# A nanobody against nicotinamide-nucleotide adenylyltransferase

Nicotinamide-nucleotide adenylyltransferase is an enzyme of NAD biosynthesis.

Target sequence: MKRAFYVGRFQPFHYGHEKILNTIAEEVDEVVIGIGSAQKSHSTRDPFTAGERVEMVLKSLENFPIRHYIIPLQDVEYNALWVPHVKSMSPKFDVAYSNNPLVIQLFTEAGIEVRRPAMHERSIYSGTAIRKSMIESKNREWTEYVPPTVAEVIDEVGGICRIKRVSGNDE

Starting nanobody: EVQLQASGGGLVQAGGSLRLSCAASRSIFDLFPMGWYRQAPGKQRELVASIFESGKANYPDSVKGRFAISRDNAENTVYLQMNSLKPEDTAVYYCNTGSFGSPKFWGQGTQVTVSS

Predicted structure:
């Protein structure tokens, strides 16, 4: 049995994240999904709480073919302590998946196997671009980039109004 | 544009076989895993087979060994071969995109009825 670790901010969870999770599901038996910067919310860069992001991920993976764990992970001040922090908060895992250079380096120094999932050719899905669309779009264009379950969570929590207000673009 | 349309259902005796098919637009077929779902009267819709773009397939225990999903990437078509059918397999069968928590389209489906 092989268990992976995969971390993202999921602000919000989007199809790019789901594509990576599908790659992981082909290669391992279980995955631990870390919600990074769990303490951050209600800002332009981090509009959603960790609990809201847990719900986005959980609902989007209802029929996911492998067992998964969702673990909120707050930031730590010292990067050298980040891998021990992750390991303390997570079930044991054997391999990490990331394209983030810092995450790759920290796991490599800790002696943990790291895999770099291939990005899909249509990897235009970006949290930054989606959040910009939420703030600026008048026609809900952002919904094309996220699973419908994520859009539902965002609507339920008043997320569009929230991000517009905290960014200073509430019209 | 092109919707997901399941076909190939019908009436069959227990122990029999049916083959379902579903054509999809290329954009849907290339982006996500494809899946077959079913809904029996009074029950929740459930996944019965999924297939990644690579051809790797997954099944719940209730149909494992009896059902086989396959995909033809050139024709943007997914198939479900159902063997050793049981009365409890009676349901409307749907194909959908493989967004595992958020299937985007649910076409009309095709009725499969297994008589005892």
């Amino acid at each position: 049995m092989k268990r992976a670790f995969y971390v993202g901010r999921f602000q919000p969870f989007h199809y790019g994240h789901e594509k990576i999770l599908n790659t992981i599901a082909e290669e391992v038996d279980e995955v631990v999904i870390g919600i990074g910067s769990a303490q951050k919310s209600h800002s332009t860069r981090d509009p959603f709480t960790a609990g809201e992001r847990v719900e986005m991920v959980l609902k989007s993976l209802e029929n996911f073919p492998i067992r998964h764990y969702i673990i909120p992970l707050q930031d730590v001040e010292y990067n050298a302590l980040w891998v021990p922090h992750v390991k303390s908060m997570s079930p044991k895992f054997d391999v990490a998946y990331s394209n983030n250079p810092l995450v790759i380096q920290l796991f490599t120094e800790a002696g943990i196997e790291v895999r770099r999932p291939a990005m899909h050719e249509r990897s235009i899905y970006s949290g930054t671009a989606i959040r910009k669309s939420m703030i600026e779009s008048k026609n809900r264009e952002w919904t094309e980039y996220v699973p419908p379950t994520v859009a539902e969570v965002i609507d339920e929590v008043g997320g569009i109004c929230r991000i517009k207000r905290v960014s200073g673009n509430d019209e | 544009e092109v919707q997901l349309q399941a076909s190939g259902g019908g009436l069959v005796q227990a122990g029999g076989s049916l083959r379902l098919s579903c054509a999809a637009s290329r954009s849907i077929f290339d982006l996500f895993p494809m899946g077959w779902y079913r809904q029996a009267p009074g029950k929740q819709r459930e996944l019965v087979a999924s297939i990644f773009e690579s051809g790797k397939a997954n099944y719940p225990d209730s149909v494992k060994g009896r059902f086989a999903i396959s995909r033809d990437n050139a024709e943007n078509t997914v198939y479900l071969q159902m063997n050793s059918l049981k009365p409890e397999d009676t349901a409307v069968y749907y194909c959908n995109t493989g967004s595992f928590g958020s299937p985007k389209f649910w076409g009309q489906g095709t009725q499969v009825t297994v008589s005892s």

The site spans the target's helix from Tyr15 to Glu27, the stretch from Lys59 to Ile66, and a patch around Pro148. Numbering is sequential along each chain, with no antibody scheme. All structures and outcomes here are computed, and none has been checked by experiment. Each variant is built on and compared with the reference, the best design so far.

## The CDR2 and CDR3 edges

What does Lys56→Tyr do in CDR2? Predicted binding is much weaker. Lys56 lies against the target's Glu26 and hydrogen-bonds to its backbone, while the variant cannot be placed reliably. A flexible, positive side chain probably suits this acidic helix end better than a ring.

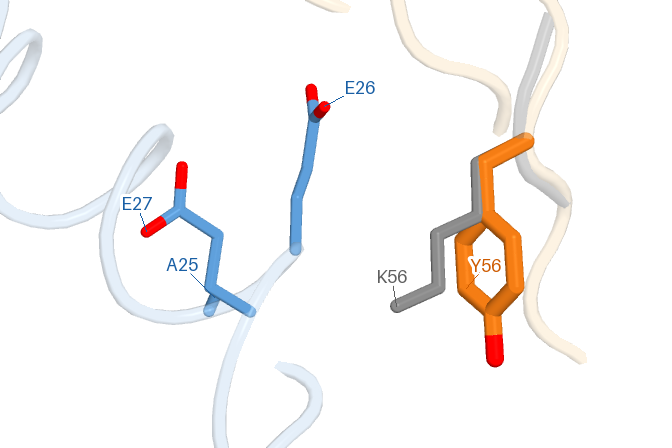
Lys56→Tyr overlaid on the earlier pose near target Ala25, Glu26 and Glu27, with the old side chain gray, the new orange and the target blue. Throughout, dashed lines are the polar contacts of just the one model drawn; the description keeps to bonds found in a majority of the models.

How does CDR3 take Ser102→Met + Lys104→Tyr? Predicted binding weakens sharply. Ser102 rests on the target's Pro148 and Thr149, and Lys104 only grazes its Tyr15. With no dependable model of the variant, neither substitution can be singled out.

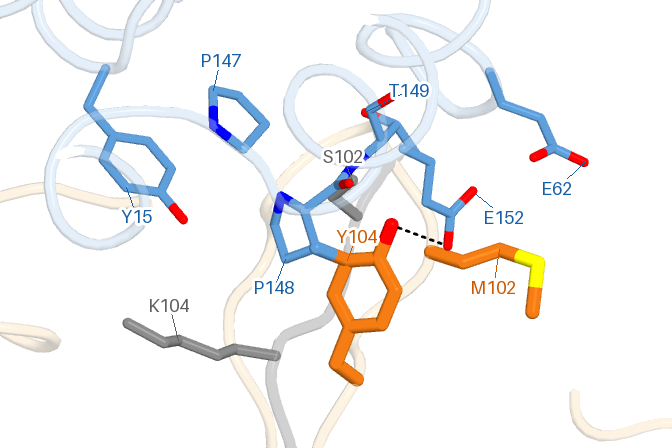
Ser102→Met + Lys104→Tyr near target Tyr15, Pro148 and Thr149.

What about Glu53→Ser + Asn58→Tyr in CDR2? Predicted binding is weaker, and the pose becomes uncertain. Serine cannot keep Glu53's salt bridge to the target's Lys19, and tyrosine adds bulk where Asn58 meets its Pro65. Either could matter.

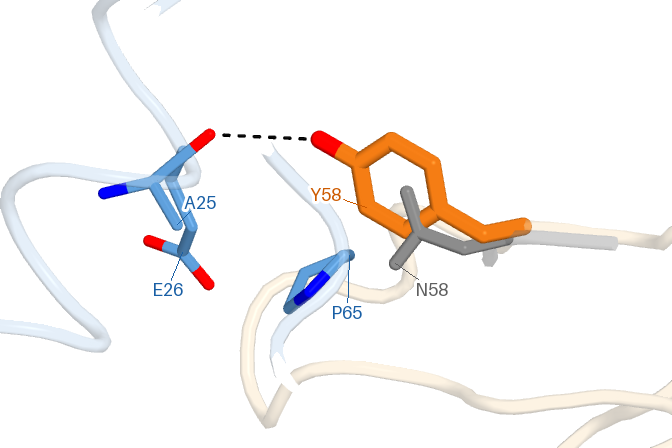
Asn58→Tyr beside target Ala25, Glu26 and Pro65.

And Phe52→Tyr + Glu53→Ser? This pair also weakens predicted binding and leaves the placement unclear. Phe52 sits against the target's Asn22, Glu26 and Pro65, where an added hydroxyl may fit poorly, but the salt bridge is removed too.

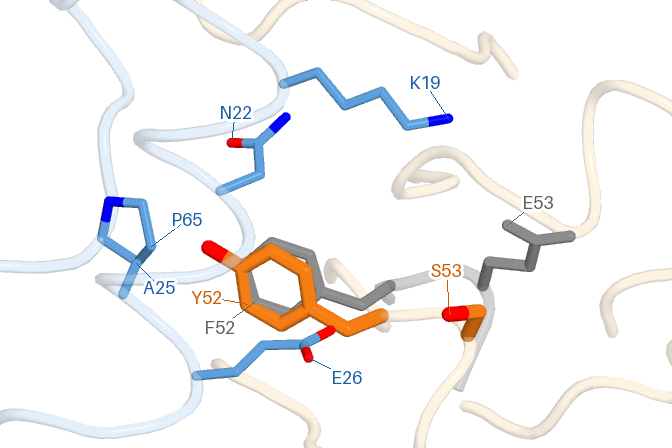
Phe52→Tyr + Glu53→Ser near target Lys19, Asn22, Glu26 and Pro65.

What happens with Ser102→Leu alone? Predicted binding is far weaker, with no trustworthy pose. As both leucine and the earlier methionine variant fare badly, the space beside the target's Pro148 and Thr149 may admit only a small residue.

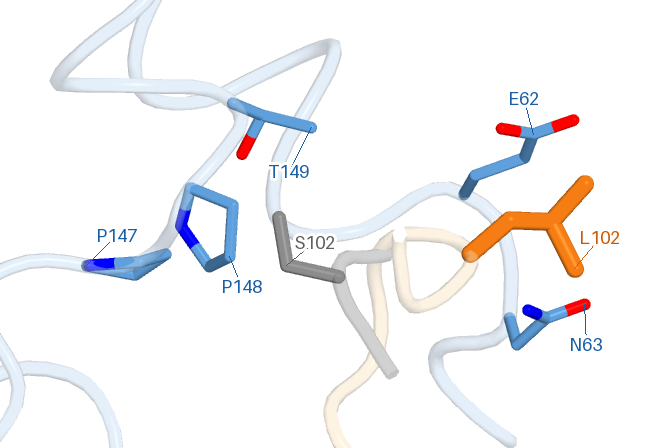
Ser102→Leu beside target Pro147, Pro148 and Thr149.

## The central groove and its flanks

How does Leu31→Phe + Glu53→Gly + Ser99→Glu + Phe100→Trp fare? Predicted binding is stronger, and this becomes the reference. In CDR3, Trp100 keeps phenylalanine's backbone hydrogen bonds and its packing on the target's Asn63, Phe64 and Pro65. The larger ring also reaches target Glu18, Leu61 and Asn22, hydrogen-bonding to the last.

CDR1's Phe31 touches target Lys19 as well as His120, and the binder's Glu99 trades a hydrogen bond to Glu18 for one to Tyr15. Gly53 gives up the salt bridge, which thus looks dispensable. Filling the groove is a plausible explanation, though all four substitutions share the credit.

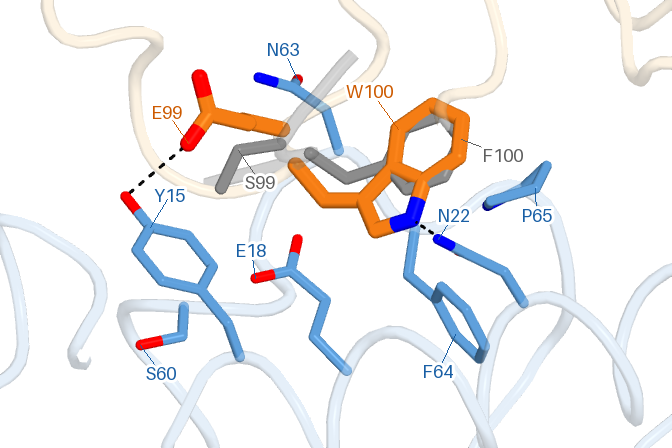
Phe100→Trp + Ser99→Glu among target Tyr15, Glu18, Asn22 and Asn63 to Pro65.

What does Lys56→Ile do on this background? It greatly weakens predicted binding, and no clear pose emerges. Lys56 here hydrogen-bonds to the backbone of target Ala25, which isoleucine's side chain cannot do. Like tyrosine, it also lacks the positive charge.

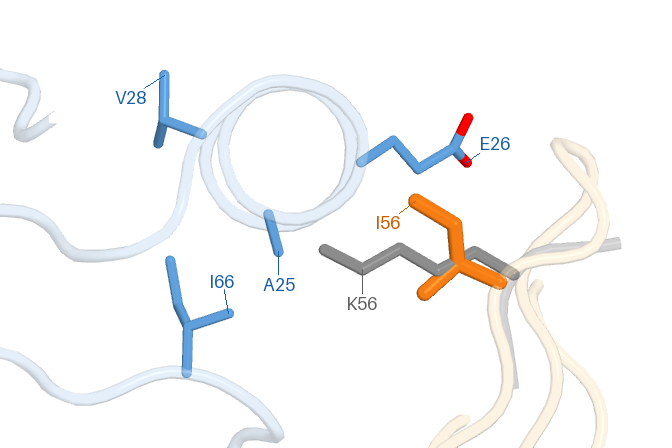
Lys56→Ile overlaid on the earlier pose near target Ala25, Glu26 and Val28.

What comes of Phe52→Lys + Asn58→Asp + Glu99→Met + Gly101→Asp? Predicted binding falls steeply, and the complex is poorly defined. Charges replace both CDR2 residues touching the target's Pro65, and Met99 cannot match Glu99's hydrogen bond to its Tyr15. Gly101, bonded backbone to backbone with target Ser60, may also have no room for a side chain.

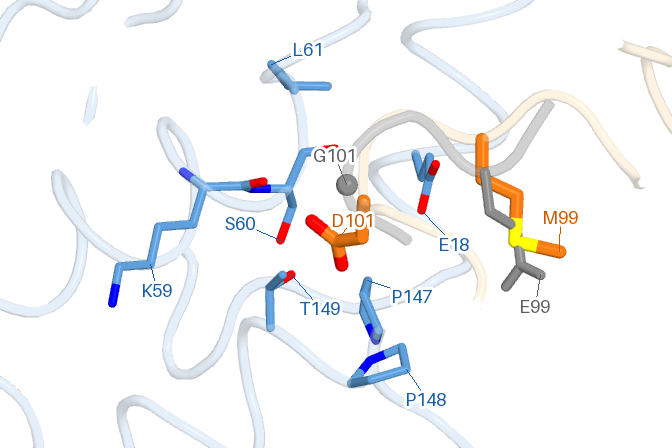
Glu99→Met + Gly101→Asp overlaid on the earlier pose near target Glu18, Ser60 and Pro148.

How about Phe31→Leu + Phe52→Tyr + Glu99→Ser + Trp100→Phe? Predicted binding is much weaker, without a settled pose. Three substitutions restore starting residues, removing among other things tryptophan's side-chain hydrogen bond to target Asn22. Tyr52 again appears in a losing variant, so the causes stay entangled.

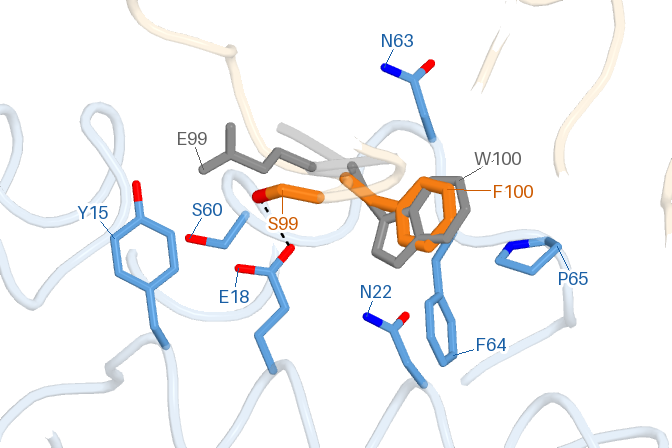
Trp100→Phe + Glu99→Ser near target Tyr15, Glu18, Asn22 and Phe64.

What does Asn58→Phe do by itself? It strengthens predicted binding and is carried forward. Asparagine touches only the target's Pro65, whereas phenylalanine covers Ile66 too. A nonpolar ring on two nonpolar residues probably explains the gain, although contacts at the binder's Lys56 and Trp100 also shift.

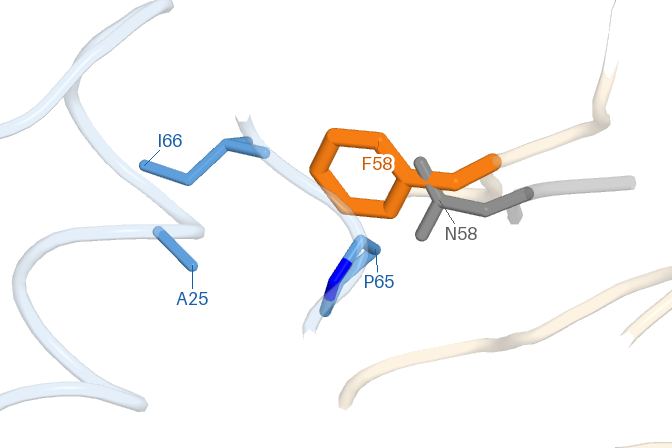
Asn58→Phe near target Ala25, Pro65 and Ile66.

Where does Phe31→Asn + Phe32→Trp + Gly98→Lys + Trp100→Tyr lead? It leads to far weaker predicted binding and an unreliable model. The substitutions remove Phe31's ring, enlarge the one on target Tyr15, add a long side chain near target Glu18 and shrink the ring in the groove. Their separate effects are unknown.

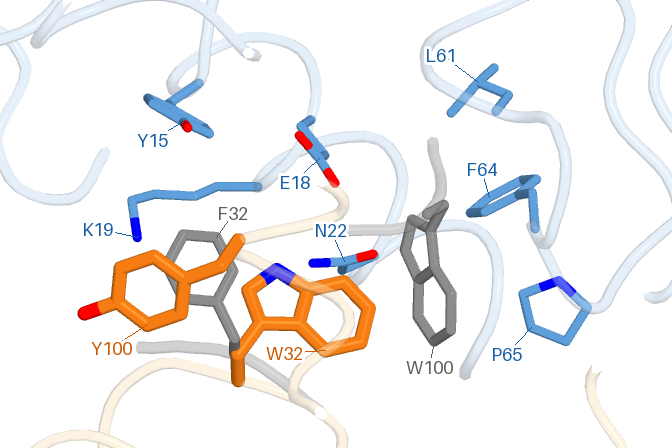
Trp100→Tyr + Phe32→Trp overlaid on the earlier pose near target Tyr15, Glu18, Asn22 and Phe64.

## The acidic helix end and the Pro65 patch

What follows from Phe52→Leu + Lys56→Arg? Predicted binding improves, giving a new reference. Leu52 keeps phenylalanine's contacts with target Ala25 and Glu26 but leaves Asn22 and Pro65. Where lysine bonds to the backbone of target Ala25 and Glu26, Arg56 bonds to that of Ala25 and Val28 and adds a salt bridge to Asp29. Its broad charged tip seems well matched here, though neither substitution is tested alone.

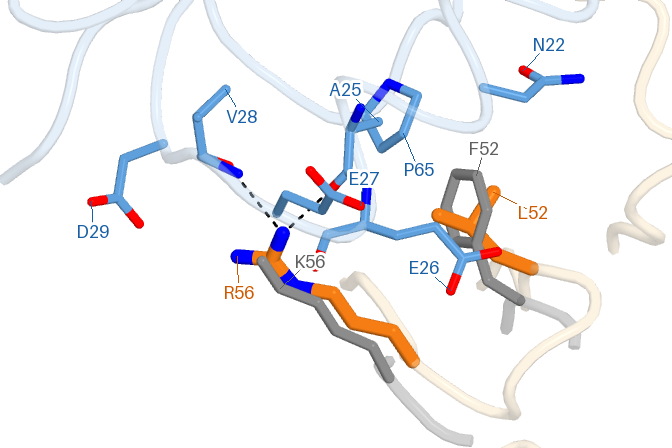
Lys56→Arg + Phe52→Leu near target Ala25, Glu26, Val28 and Asp29.

What is the effect of Ser54→Ala + Glu99→Ser? Predicted binding is stronger, and both are kept. Ala54 replaces serine's hydrogen bond to target Glu26 with packing and a bond from its own backbone. Ser99 leaves target Tyr15 and Pro148, regains the hydrogen bond to Glu18 and touches Pro147. Removing a negative charge near Glu18 may help, and Glu99 is apparently unnecessary.

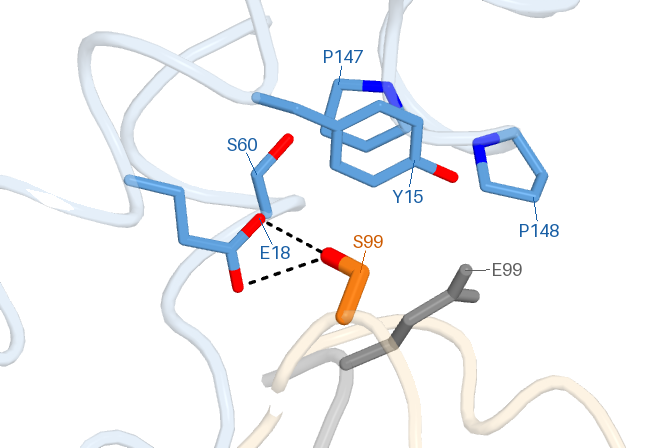
Glu99→Ser near target Tyr15, Glu18, Pro147 and Pro148.

How does Leu52→Trp + Phe58→Ile compare? Predicted binding drops a long way. Trp52 spreads over target Lys19, Asn22, Thr23 and Glu26, leaving Ala25, while Ile58 trades target Ile66 for Asn63. The binder's Gly53, Ala54 and Arg56 all lose contacts with Glu26, suggesting that CDR2 is displaced.

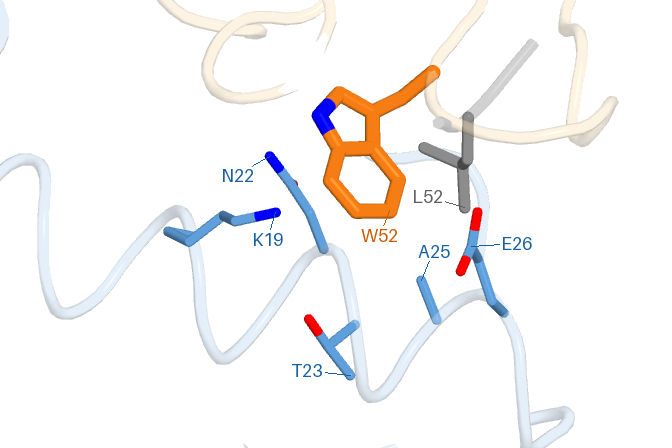
Leu52→Trp along target Lys19, Asn22, Thr23, Ala25 and Glu26.

What about Phe58→Met alone? Predicted binding is weaker. Methionine keeps target Pro65 but also swaps Ile66 for Asn63, and the binder's Ala54 and Arg56 stop packing against Glu26. Being nonpolar seems insufficient, and the flat ring's shape probably matters.

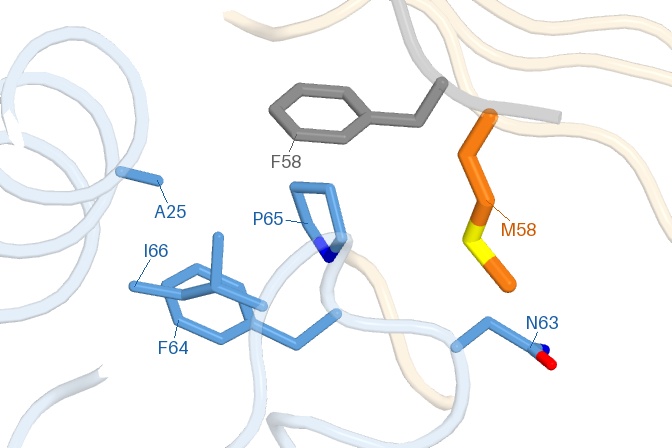
Phe58→Met beside target Asn63, Pro65 and Ile66.

And Asp30→Thr + Phe58→Tyr? The result is much weaker predicted binding. Tyr58 retains target Pro65 and Ile66 and adds a hydrogen bond to Ala25's backbone, while CDR1's Thr30 loses only a faint contact with target Lys19. These contacts do not explain the drop.

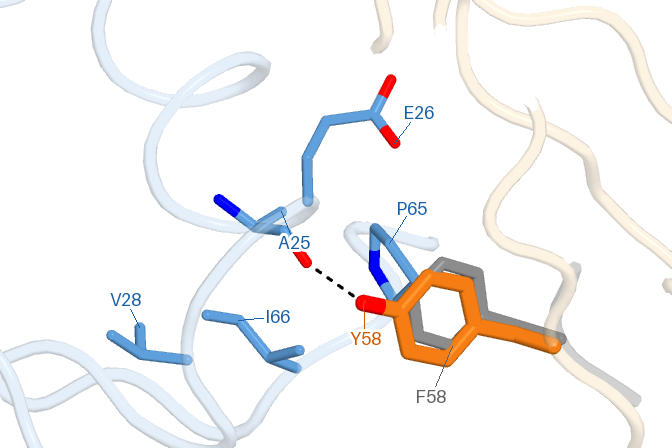
Phe58→Tyr near target Ala25, Pro65 and Ile66.

## What this target wants from a binder

The best design is the reference produced by Ser54→Ala + Glu99→Ser. Its predicted binding is far stronger than the starting nanobody's, with moderate confidence in the modelled interface.

Final nanobody: EVQLQASGGGLVQAGGSLRLSCAASRSIFDFFPMGWYRQAPGKQRELVASILGAGRAFYPDSVKGRFAISRDNAENTVYLQMNSLKPEDTAVYYCNTGSWGSPKFWGQGTQVTVSS

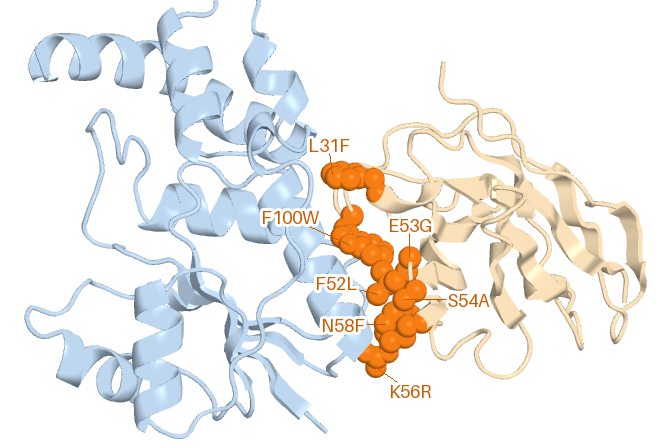
The whole final complex, with the target pale blue, the binder pale orange and side chains that differ from the start as orange spheres.

In CDR3, the predictions favor Trp100 between the target's Glu18 and Phe64, surrounded by small residues: Ser99 bonding to Glu18, Gly101 against Ser60, and Ser102 on Pro148. In CDR2, they favor Phe58 over the target's Pro65 and Ile66, a long positive side chain at 56 reaching Asp29, and compact Leu52, Gly53 and Ala54 around Glu26. CDR1's Phe31 and Phe32 cover the target's Tyr15. Of the retained substitutions, only Phe58 is tested alone.

The clearest things to avoid are tyrosine or isoleucine at binder position 56, leucine at 102 and methionine at 58. Smaller rings at 100, tyrosine at 58, and tyrosine, tryptophan or lysine at 52 are also disfavored, though only in combination with other substitutions.